# Shaping a nanobody against a putative pterin-4-alpha-carbinolamine dehydratase

A surface that mixes hydrophobic and charged side chains poses two problems at once: a binder must cover the nonpolar atoms, yet leave each nearby charge with either water or a partner. Such a site, formed mostly by helices and loops, lay on the target, a putative bacterial pterin-4-alpha-carbinolamine dehydratase.

Target sequence: MGKVQPLSRSEVDDALKGMKDWRLENDSLKAVFTFKDFKNAFDFMRKVAQIAEEMNHHPAWSNVYNKVTFALYTHDAGNKVSEKDVALARRVSGLLQAS

Starting nanobody sequence: EVQLVESGGGVVQPGGSLRLSCAASGFTFSLAALYWYRQAAGIERELIASILNEGYTYYVDSVKGRFTISRDNSENTMYLQMNSLRAEDTGLYYCARMEFTPVDRAKLVYEMFEYWGQGTLVTVSS

Co-folded model of the target and the binder:
């Protein structure tokens, strides 16, 4: 039982308009990023870790070879999406150069 | 071409202050994530502070509260304000840009590119 307010569906949908890397699925913000090799995937994860520590908000994520998979939700918001998840998603995408 | 040029290093006494600058060119500065690293003699470079394009900052514990990273997008310059300097802060200070850029548009595959300055020396002597 968390003390953080989850975002409404319309609030999440609005946030996603500006975040093309992310989608709402099963009450989480989901994304998968692919890198040239494991070293590049791990380097990316190291940068995300710095962000997570600064925000004191850490992703549920996994890495398989050159792929990094995210599921962002907030435990204290009933395992649903909060503003913390949206903020983390934006910062993670901010590490990636748009082509 | 990407260029990063550090300045502001020098010799100071313990407890003193220095302000380092990193002048940047060859990329869209306001969109870049930028970093300060330092290297003491015989040791690998270590990250000490970072600043994202939105102004969010990160510091390692050993400098938190003493160092402040900032950026001035109108001058394409990143700064490191170093206060309460200690002997262990002695080293060569580098600014860096690291970016993840698509290298395969069909599959949207990313590669990290690193760009480094030549460093500016900070000596804290008792």
């Amino acid at each position: 039982m968390g003390k953080v307010q989850p975002l409404s569906r319309s609030e999440v949908d609005d946030a996603l308009k500006g975040m093309k890397d992310w989608r709402l699925e099963n009450d989480s913000l989901k994304a998968v990023f692919t890198f040239k090799d494991f070293k590049n995937a791990f380097d990316f994860m190291r940068k995300v870790a710095q962000i997570a520590e600064e925000m004191n908000h850490h992703p549920a994520w996994s890495n398989v070879y050159n792929k990094v998979t995210f599921a962002l939700y907030t435990h204290d918001a009933g395992n649903k999406v909060s503003e913390k998840d949206v903020a983390l998603a934006r910062r993670v995408s901010g590490l990636l150069q748009a082509s | 071409e990407v260029q990063l040029v550090e300045s502001g290093g020098g010799v100071v006494q313990p407890g003193g202050s220095l302000r380092l600058s990193c002048a940047a060119s060859g990329f869209t500065f306001s969109l870049a994530a930028l970093y300060w690293y330092r290297q003491a003699a015989g040791i690998e470079r270590e990250l000490i502070a970072s600043i994202l394009n939105e102004g969010y900052t990160y510091y390692v514990d050993s400098v938190k509260g003493r160092f402040t990273i900032s950026r001035d997008n109108s001058e394409n310059t990143m700064y490191l304000q170093m206060n309460s300097l200690r002997a262990e802060d002695t080293g060569l200070y580098y600014c860096a840009r690291m970016e993840f850029t698509p290298v395969d548009r069909a599959k949207l595959v990313y590669e990290m590119f690193e760009y480094w300055g030549q460093g500016t020396l900070v000596t804290v002597s008792s």

All structures and binding outcomes described here were computed, and none was measured. Residues are numbered sequentially along each chain, without an antibody numbering scheme.

In the starting design, which served as the current lead at the outset, CDR3 set F100 among target F35, D43, F44, K47, L95 and L96, and ran V109 through M112 past target T34, F35, K36, N40 and D43. In CDR2, Y56 and Y58 rested on target R91 and Q50, respectively. Binder Y35 in CDR1 and Y37 in the framework both met target K47.

## CDR1 and CDR2 beside the target helices

With L52->Q in CDR2, the complex was predicted to stay about as stable as before. Leucine had only grazed target I51, R91 and L95, whereas glutamine packed against I51 and hydrogen-bonded to R91. The new bond may merely have repaid the cost of removing an amide from water, and the edit was not kept.

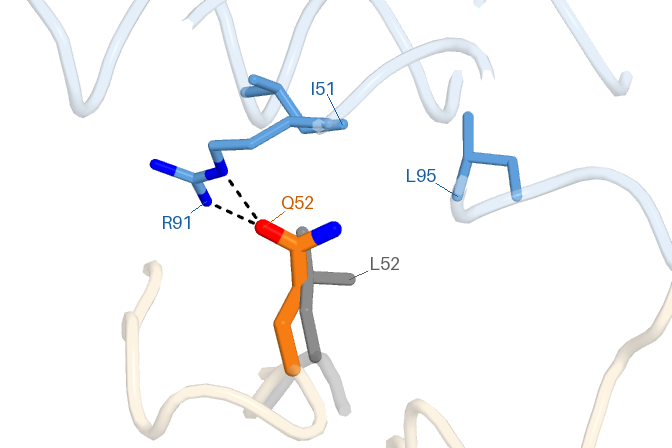
L52->Q beside target I51, R91 and L95, with the old side chain in gray, the new one in orange and target residues in blue. Dashes in these pictures mark polar contacts in a single prediction; the text goes by what most predictions agree on, which may be fewer bonds.

Against the target, A33->M in CDR1 made for an essentially unchanged binder in the prediction. Alanine had no steady partner, and the longer methionine reached target L95. Immobilizing so flexible a side chain may have offset the added contact, and alanine stayed.

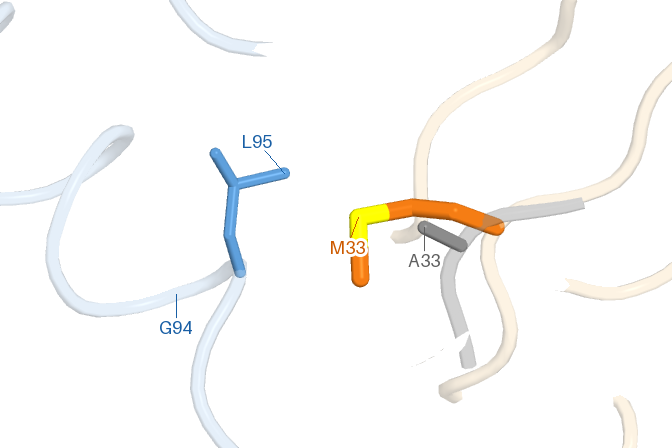
A33->M with target G94 and L95.

## Side chains flanking the center of the site

As far as predicted binding went, E114->T in CDR3 was severely detrimental. Glutamate had sat near the like charge of target D43, so removing it might have seemed helpful, but the mutant could not be placed reliably on the target. The contacts did not explain this loss.

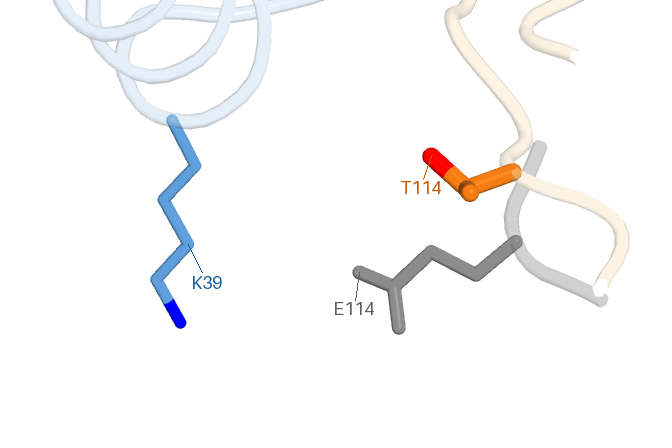
E114->T with target K39.

For the Y56->E mutant in CDR2, predicted affinity fell far below that of the current lead. Tyrosine had lain against target R91, and with glutamate no dependable binding arrangement emerged. Although an acid could in principle pair with arginine, the broad face of an aromatic ring apparently mattered more.

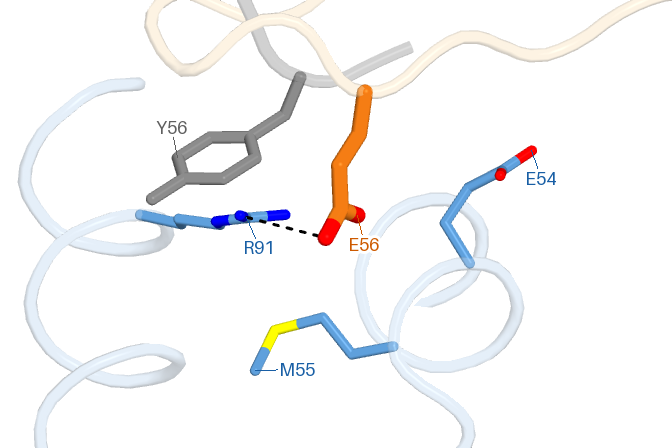
Y56->E with target E54, M55 and R91.

Owing to L108->F in CDR3, the modelled complex weakened. Leucine had only brushed target T34, and the mutant's position on the target was uncertain. So slight a contact offered little explanation, though the bulkier ring may have disturbed the loop itself.

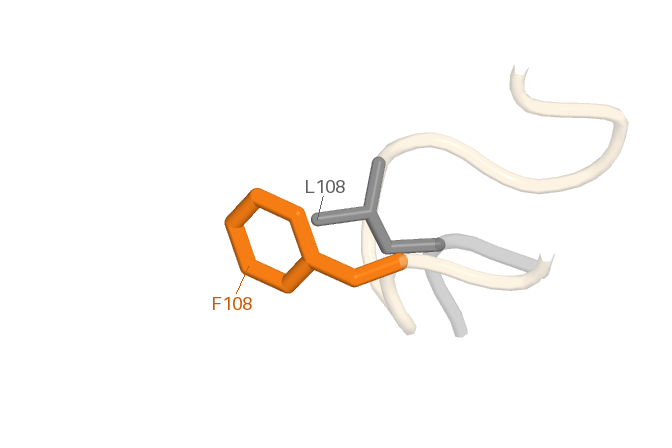
Close-up of L108->F.

Against the target, T57->K/V109->H made for a much worse predicted binder. T57 in CDR2 had scarcely reached target E54, while V109 in CDR3 had packed against target T34 and F35. The mutant had no well-defined placement, and this pair alone could not show which edit was responsible.

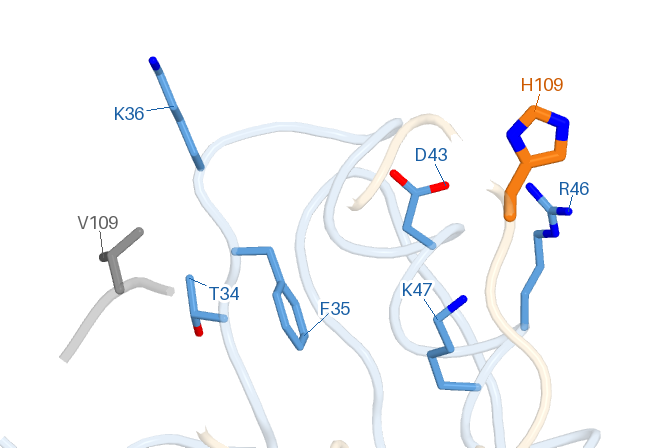
V109->H, laid onto the earlier design's pose, with target T34, F35, K36, D43, R46 and K47.

## CDR3 at the hydrophobic patch and the exposed backbone

For computed binding, Y35->G/F100->Y was strongly detrimental. Binder Y35 had leaned on target K47, and binder F100 had occupied the hydrophobic patch while its backbone bonded to target Q97. The mutant gave no trustworthy complex. Glycine removed a ring and tyrosine brought a hydroxyl to a largely nonpolar spot, either of which could have been costly.

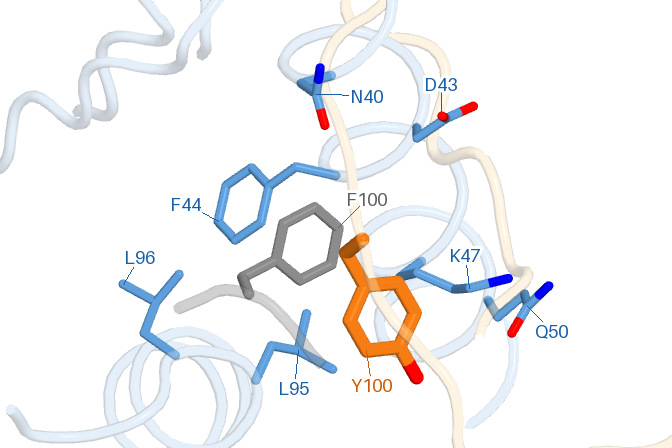
F100->Y, laid onto the earlier design's pose, with target residues including F44, K47, L95 and L96.

For the M98->V/F100->E mutant, predicted affinity fell relative to the current lead. Binder M98 had made only glancing contact with target K47, whereas F100 had been surrounded by target side chains. Neither replacement could be located with confidence. A carboxylate would be expected to suit the target's phenylalanines and leucines poorly, but its effect was not separated from that of the valine.

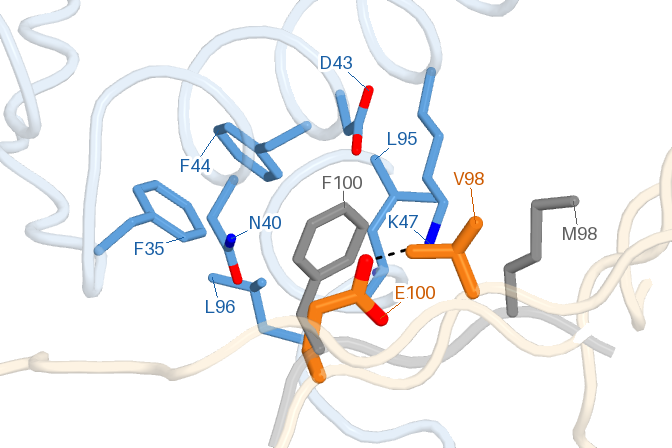
M98->V/F100->E with target residues including F35, F44, K47, L95 and L96.

Owing to R105->P/M112->P, the predicted complex weakened greatly. Binder R105 had lightly touched target S99, and M112 had rested on target D43 while its backbone hydrogen-bonded to target N40. The mutant's binding mode was unresolved. Proline lacks an amide hydrogen and restricts the backbone, so either edit might have distorted CDR3.

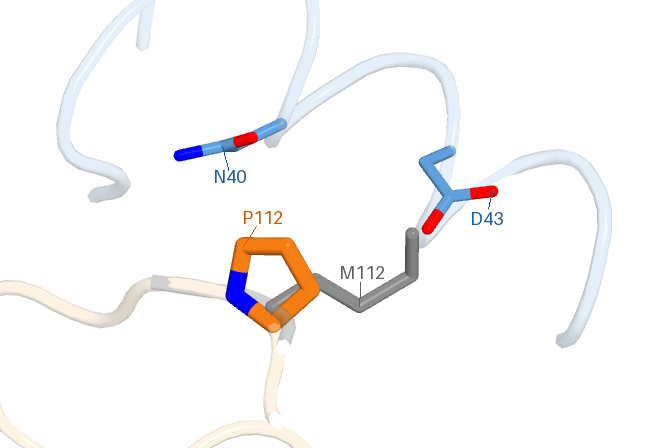
M112->P with target N40 and D43.

Against the target, T101->K in CDR3 made for a better predicted binder. Threonine had just reached target Q97, lysine found no steady partner, and neighboring F100 lost its packing against target D43, K47 and L95. These contacts did not account for the gain. The mutant became the current lead.

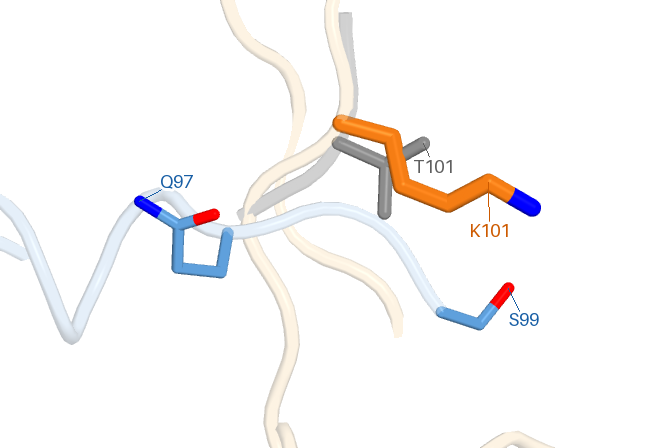
T101->K with target Q97 and S99.

As far as modelled binding went, V109->H alone was highly detrimental. Valine had fitted against target T34 and F35, but histidine left the nanobody without a reliable position. A compact, nonpolar side chain seemed better suited here, and this edit may have sufficed to spoil the earlier pair with T57->K.

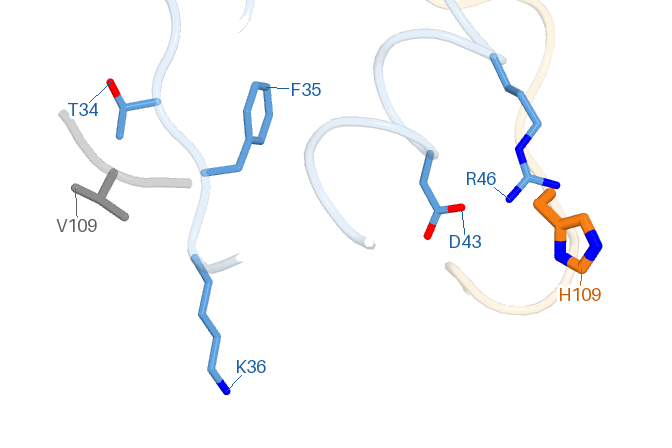
V109->H, laid onto the earlier design's pose, with target T34, F35, K36, D43 and R46.

For the E99->D/Y110->T mutant, computed affinity dropped steeply from that of the current lead. Binder E99 had skimmed target A98 and S99. Binder Y110 had made backbone hydrogen bonds with target T34 and K36 and packed against F35 and L96. Loss of its ring was a plausible cause, but the edits came together and no credible complex was available to inspect.

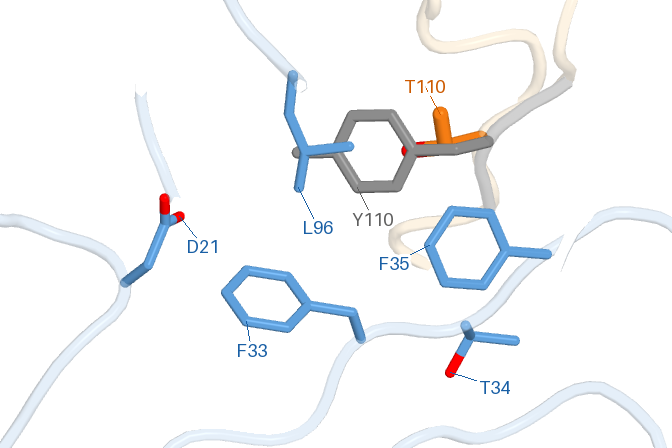
Y110->T with target D21, F33, T34, F35 and L96.

## Around target R91 and along CDR3

Owing to E54->D in the binder's CDR2, the predicted complex strengthened greatly. Both glutamate and aspartate formed a salt bridge with target R91, so the kind of contact was unchanged. Aspartate, shorter by one methylene, may have held the charge in a better position with less flexibility to lose. This mutant, which also carried K101, became the current lead.

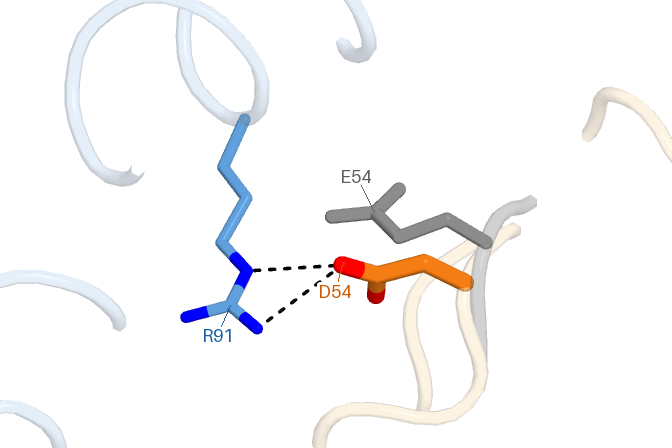
Binder edit E54->D with target R91.

Against the target, Y56->R/M112->S made for a far worse binder in the model. Binder Y56 had by now packed against target E54, M55 and R91 and hydrogen-bonded to the backbone of the first two. Arginine kept some packing but set a positive charge beside R91. The salt bridge from binder D54 disappeared, as did the packing of binder L52 on target I51 and R91. Serine at 112 kept the backbone bond to target N40 and added hydrogen bonds to N40 and D43. The contacts thus cast more suspicion on arginine, without isolating it.

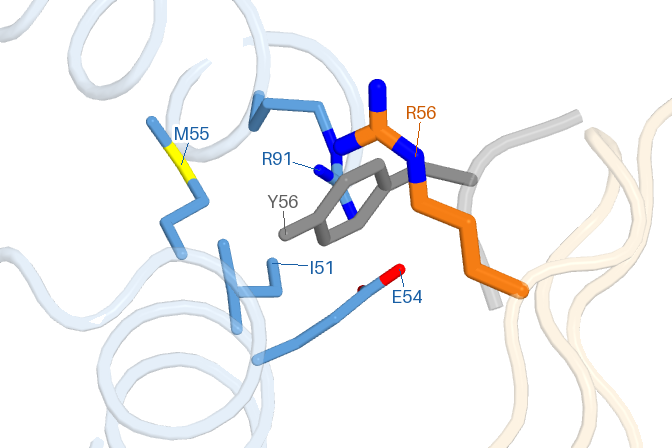
Y56->R with target I51, E54, M55 and R91.

For predicted binding, A33->M/E114->D was very detrimental. Binder position 33 exchanged a faint contact with target L95 for packing on G94, and position 114 lost its slight contact with target K39. Binder Y58 gained contact with target E54, while binder M98 left target K47. Methionine had been neutral in the starting design, which hinted that shortening E114 was costly, although the background had since changed.

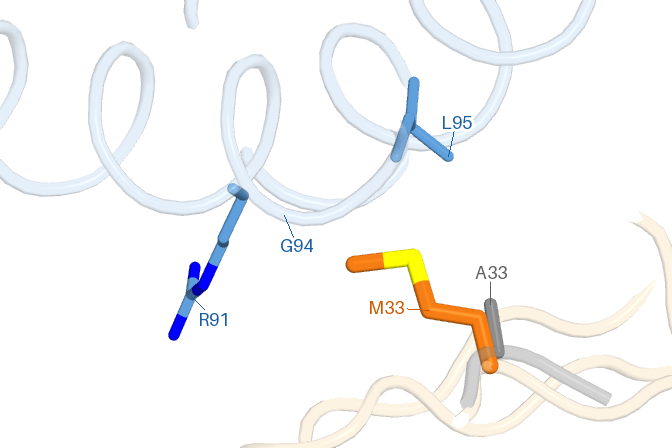
A33->M with target R91, G94 and L95.

For the Y56->F/P102->L mutant, predicted affinity rose above that of the current lead. Phenylalanine gave up tyrosine's hydrogen bonds but kept the packing on target E54, M55 and R91 and extended it to I51. In CDR3, proline had lacked a steady contact, whereas leucine, which has a backbone amide hydrogen to donate, bonded to the backbone of target Q97. Binder V109 also shifted from target T34 to K36. Either edit could have supplied the gain, and both were carried forward into the current lead.

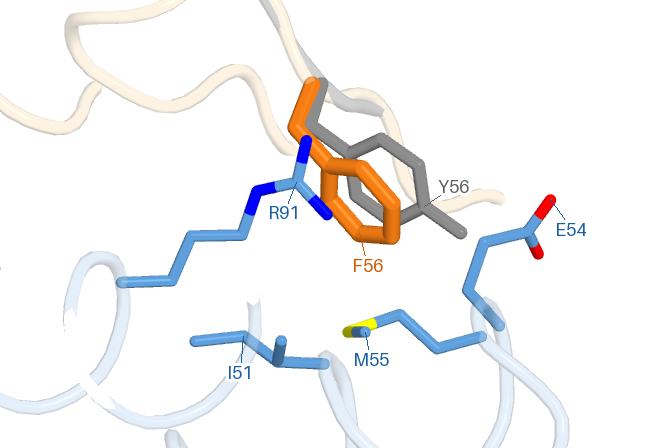
Y56->F with target I51, E54, M55 and R91.

With R105->E in CDR3, the modelled complex held together about as well as before. Arginine's hydrogen bond to target S99 vanished, and glutamate found no lasting partner. Binder Y37 also lost its bond to target K47, and F100 its contact with target D43. These interactions seemed to contribute little on balance, and the current lead kept its arginine.

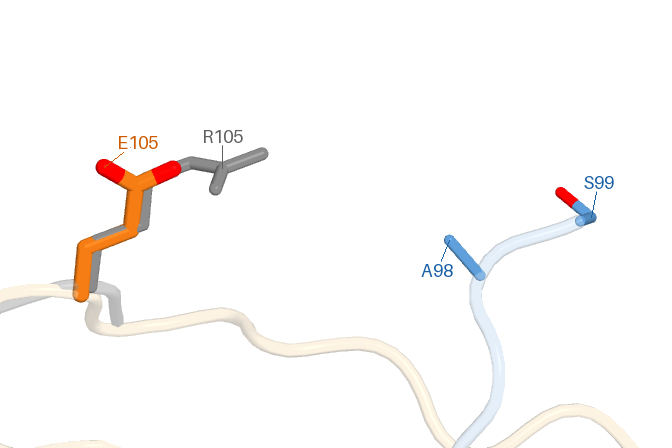
R105->E with target A98 and S99.

Against the target, F56->K/R105->E made for a much poorer predicted binder. Of the ring's contacts with target I51, E54, M55 and R91, lysine retained only the last, and position 105 again lost target S99. Binder L47, L52 and F100 lost packing on target Q50, R91 and D43, respectively. Because R105->E alone had been neutral in the same lead, the loss pointed to lysine, which probably covered the helices poorly and brought an unwelcome charge toward R91.

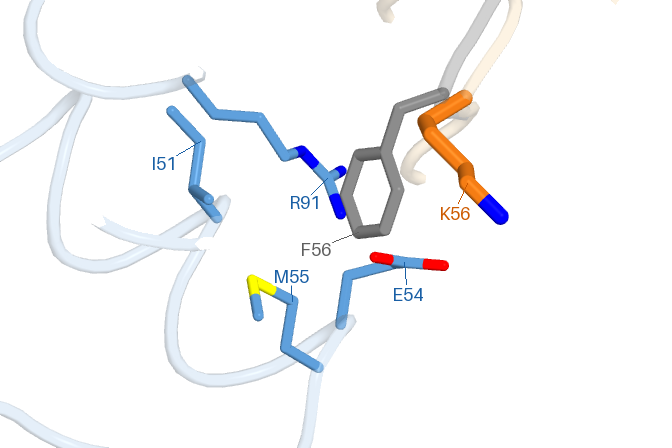
F56->K with target I51, E54, M55 and R91.

As far as computed binding went, S50->G/Y110->T was sharply detrimental. Glycine in CDR2 gave up a marginal contact with target Q50. Threonine preserved the backbone bonds to target T34 and K36 and the packing on F35, but no longer reached L96. Elsewhere, binder F100 lost target D43 and K47, M112 gained packing on target N40, and E114 formed a salt bridge with target K39 while approaching the like charge of D43. Both mutants containing Y110->T fared badly, suggesting that the ring mattered, though that edit was never tested alone.

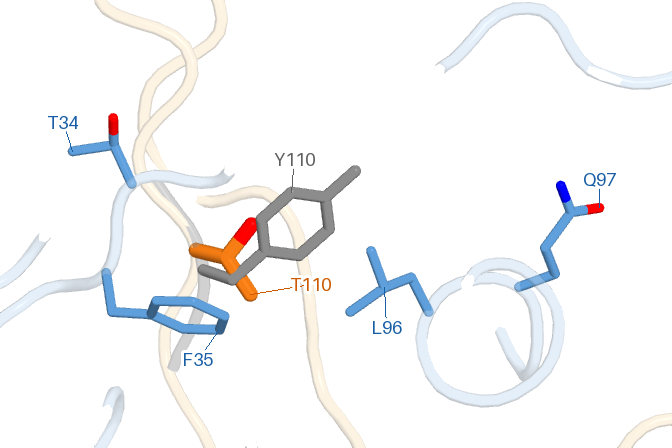
Y110->T with target T34, F35, L96 and Q97.

## The interface as a whole

The best design combined E54->D/Y56->F/T101->K/P102->L. It was predicted to bind far better than the starting nanobody, and its interface was modelled with confidence.

Final nanobody sequence: EVQLVESGGGVVQPGGSLRLSCAASGFTFSLAALYWYRQAAGIERELIASILNDGFTYYVDSVKGRFTISRDNSENTMYLQMNSLRAEDTGLYYCARMEFKLVDRAKLVYEMFEYWGQGTLVTVSS

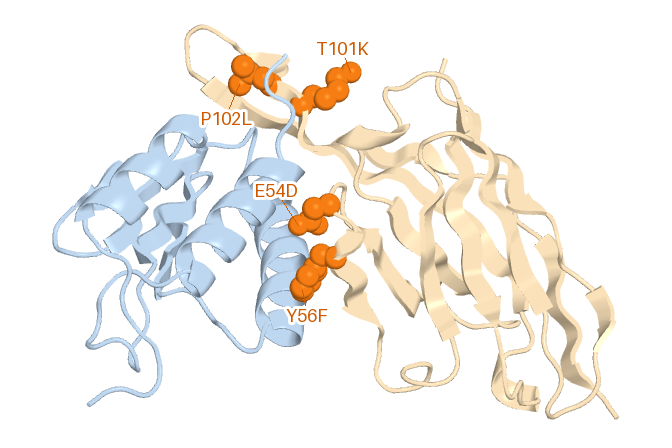
The whole final complex, with the target in pale blue, the binder in pale orange and the side chains that differ from the start as orange spheres.

In CDR2, the predictions favored a short acid at binder position 54 to pair with target R91, and an uncharged aromatic ring at 56 to cover target I51, E54, M55 and R91. In CDR3, they favored keeping phenylalanine at 100 against target F35, F44, L95 and L96, a compact valine at 109 and tyrosine at 110, although the evidence for 100 and 110 came from paired edits. The preferred design also relied on its backbone: positions 100 and 102 bonded to target Q97, 110 to target T34 and K36, and 112 to target N40. Binder E111 supplied a salt bridge to target K36. Lysine at 101 and glutamate at 114 were preferred for reasons the contacts did not reveal.

The predictions disfavored either charge at binder position 56, histidine at 109 and phenylalanine at 108, along with mutants that made position 100 more polar, removed the ring at 110 or put prolines at 105 and 112. Extra contacts at 33 and 52 brought no computed benefit on their own. Overall, the models favored rings over the target's nonpolar patches, a CDR3 backbone free to form hydrogen bonds, and a well-placed negative charge beside target R91.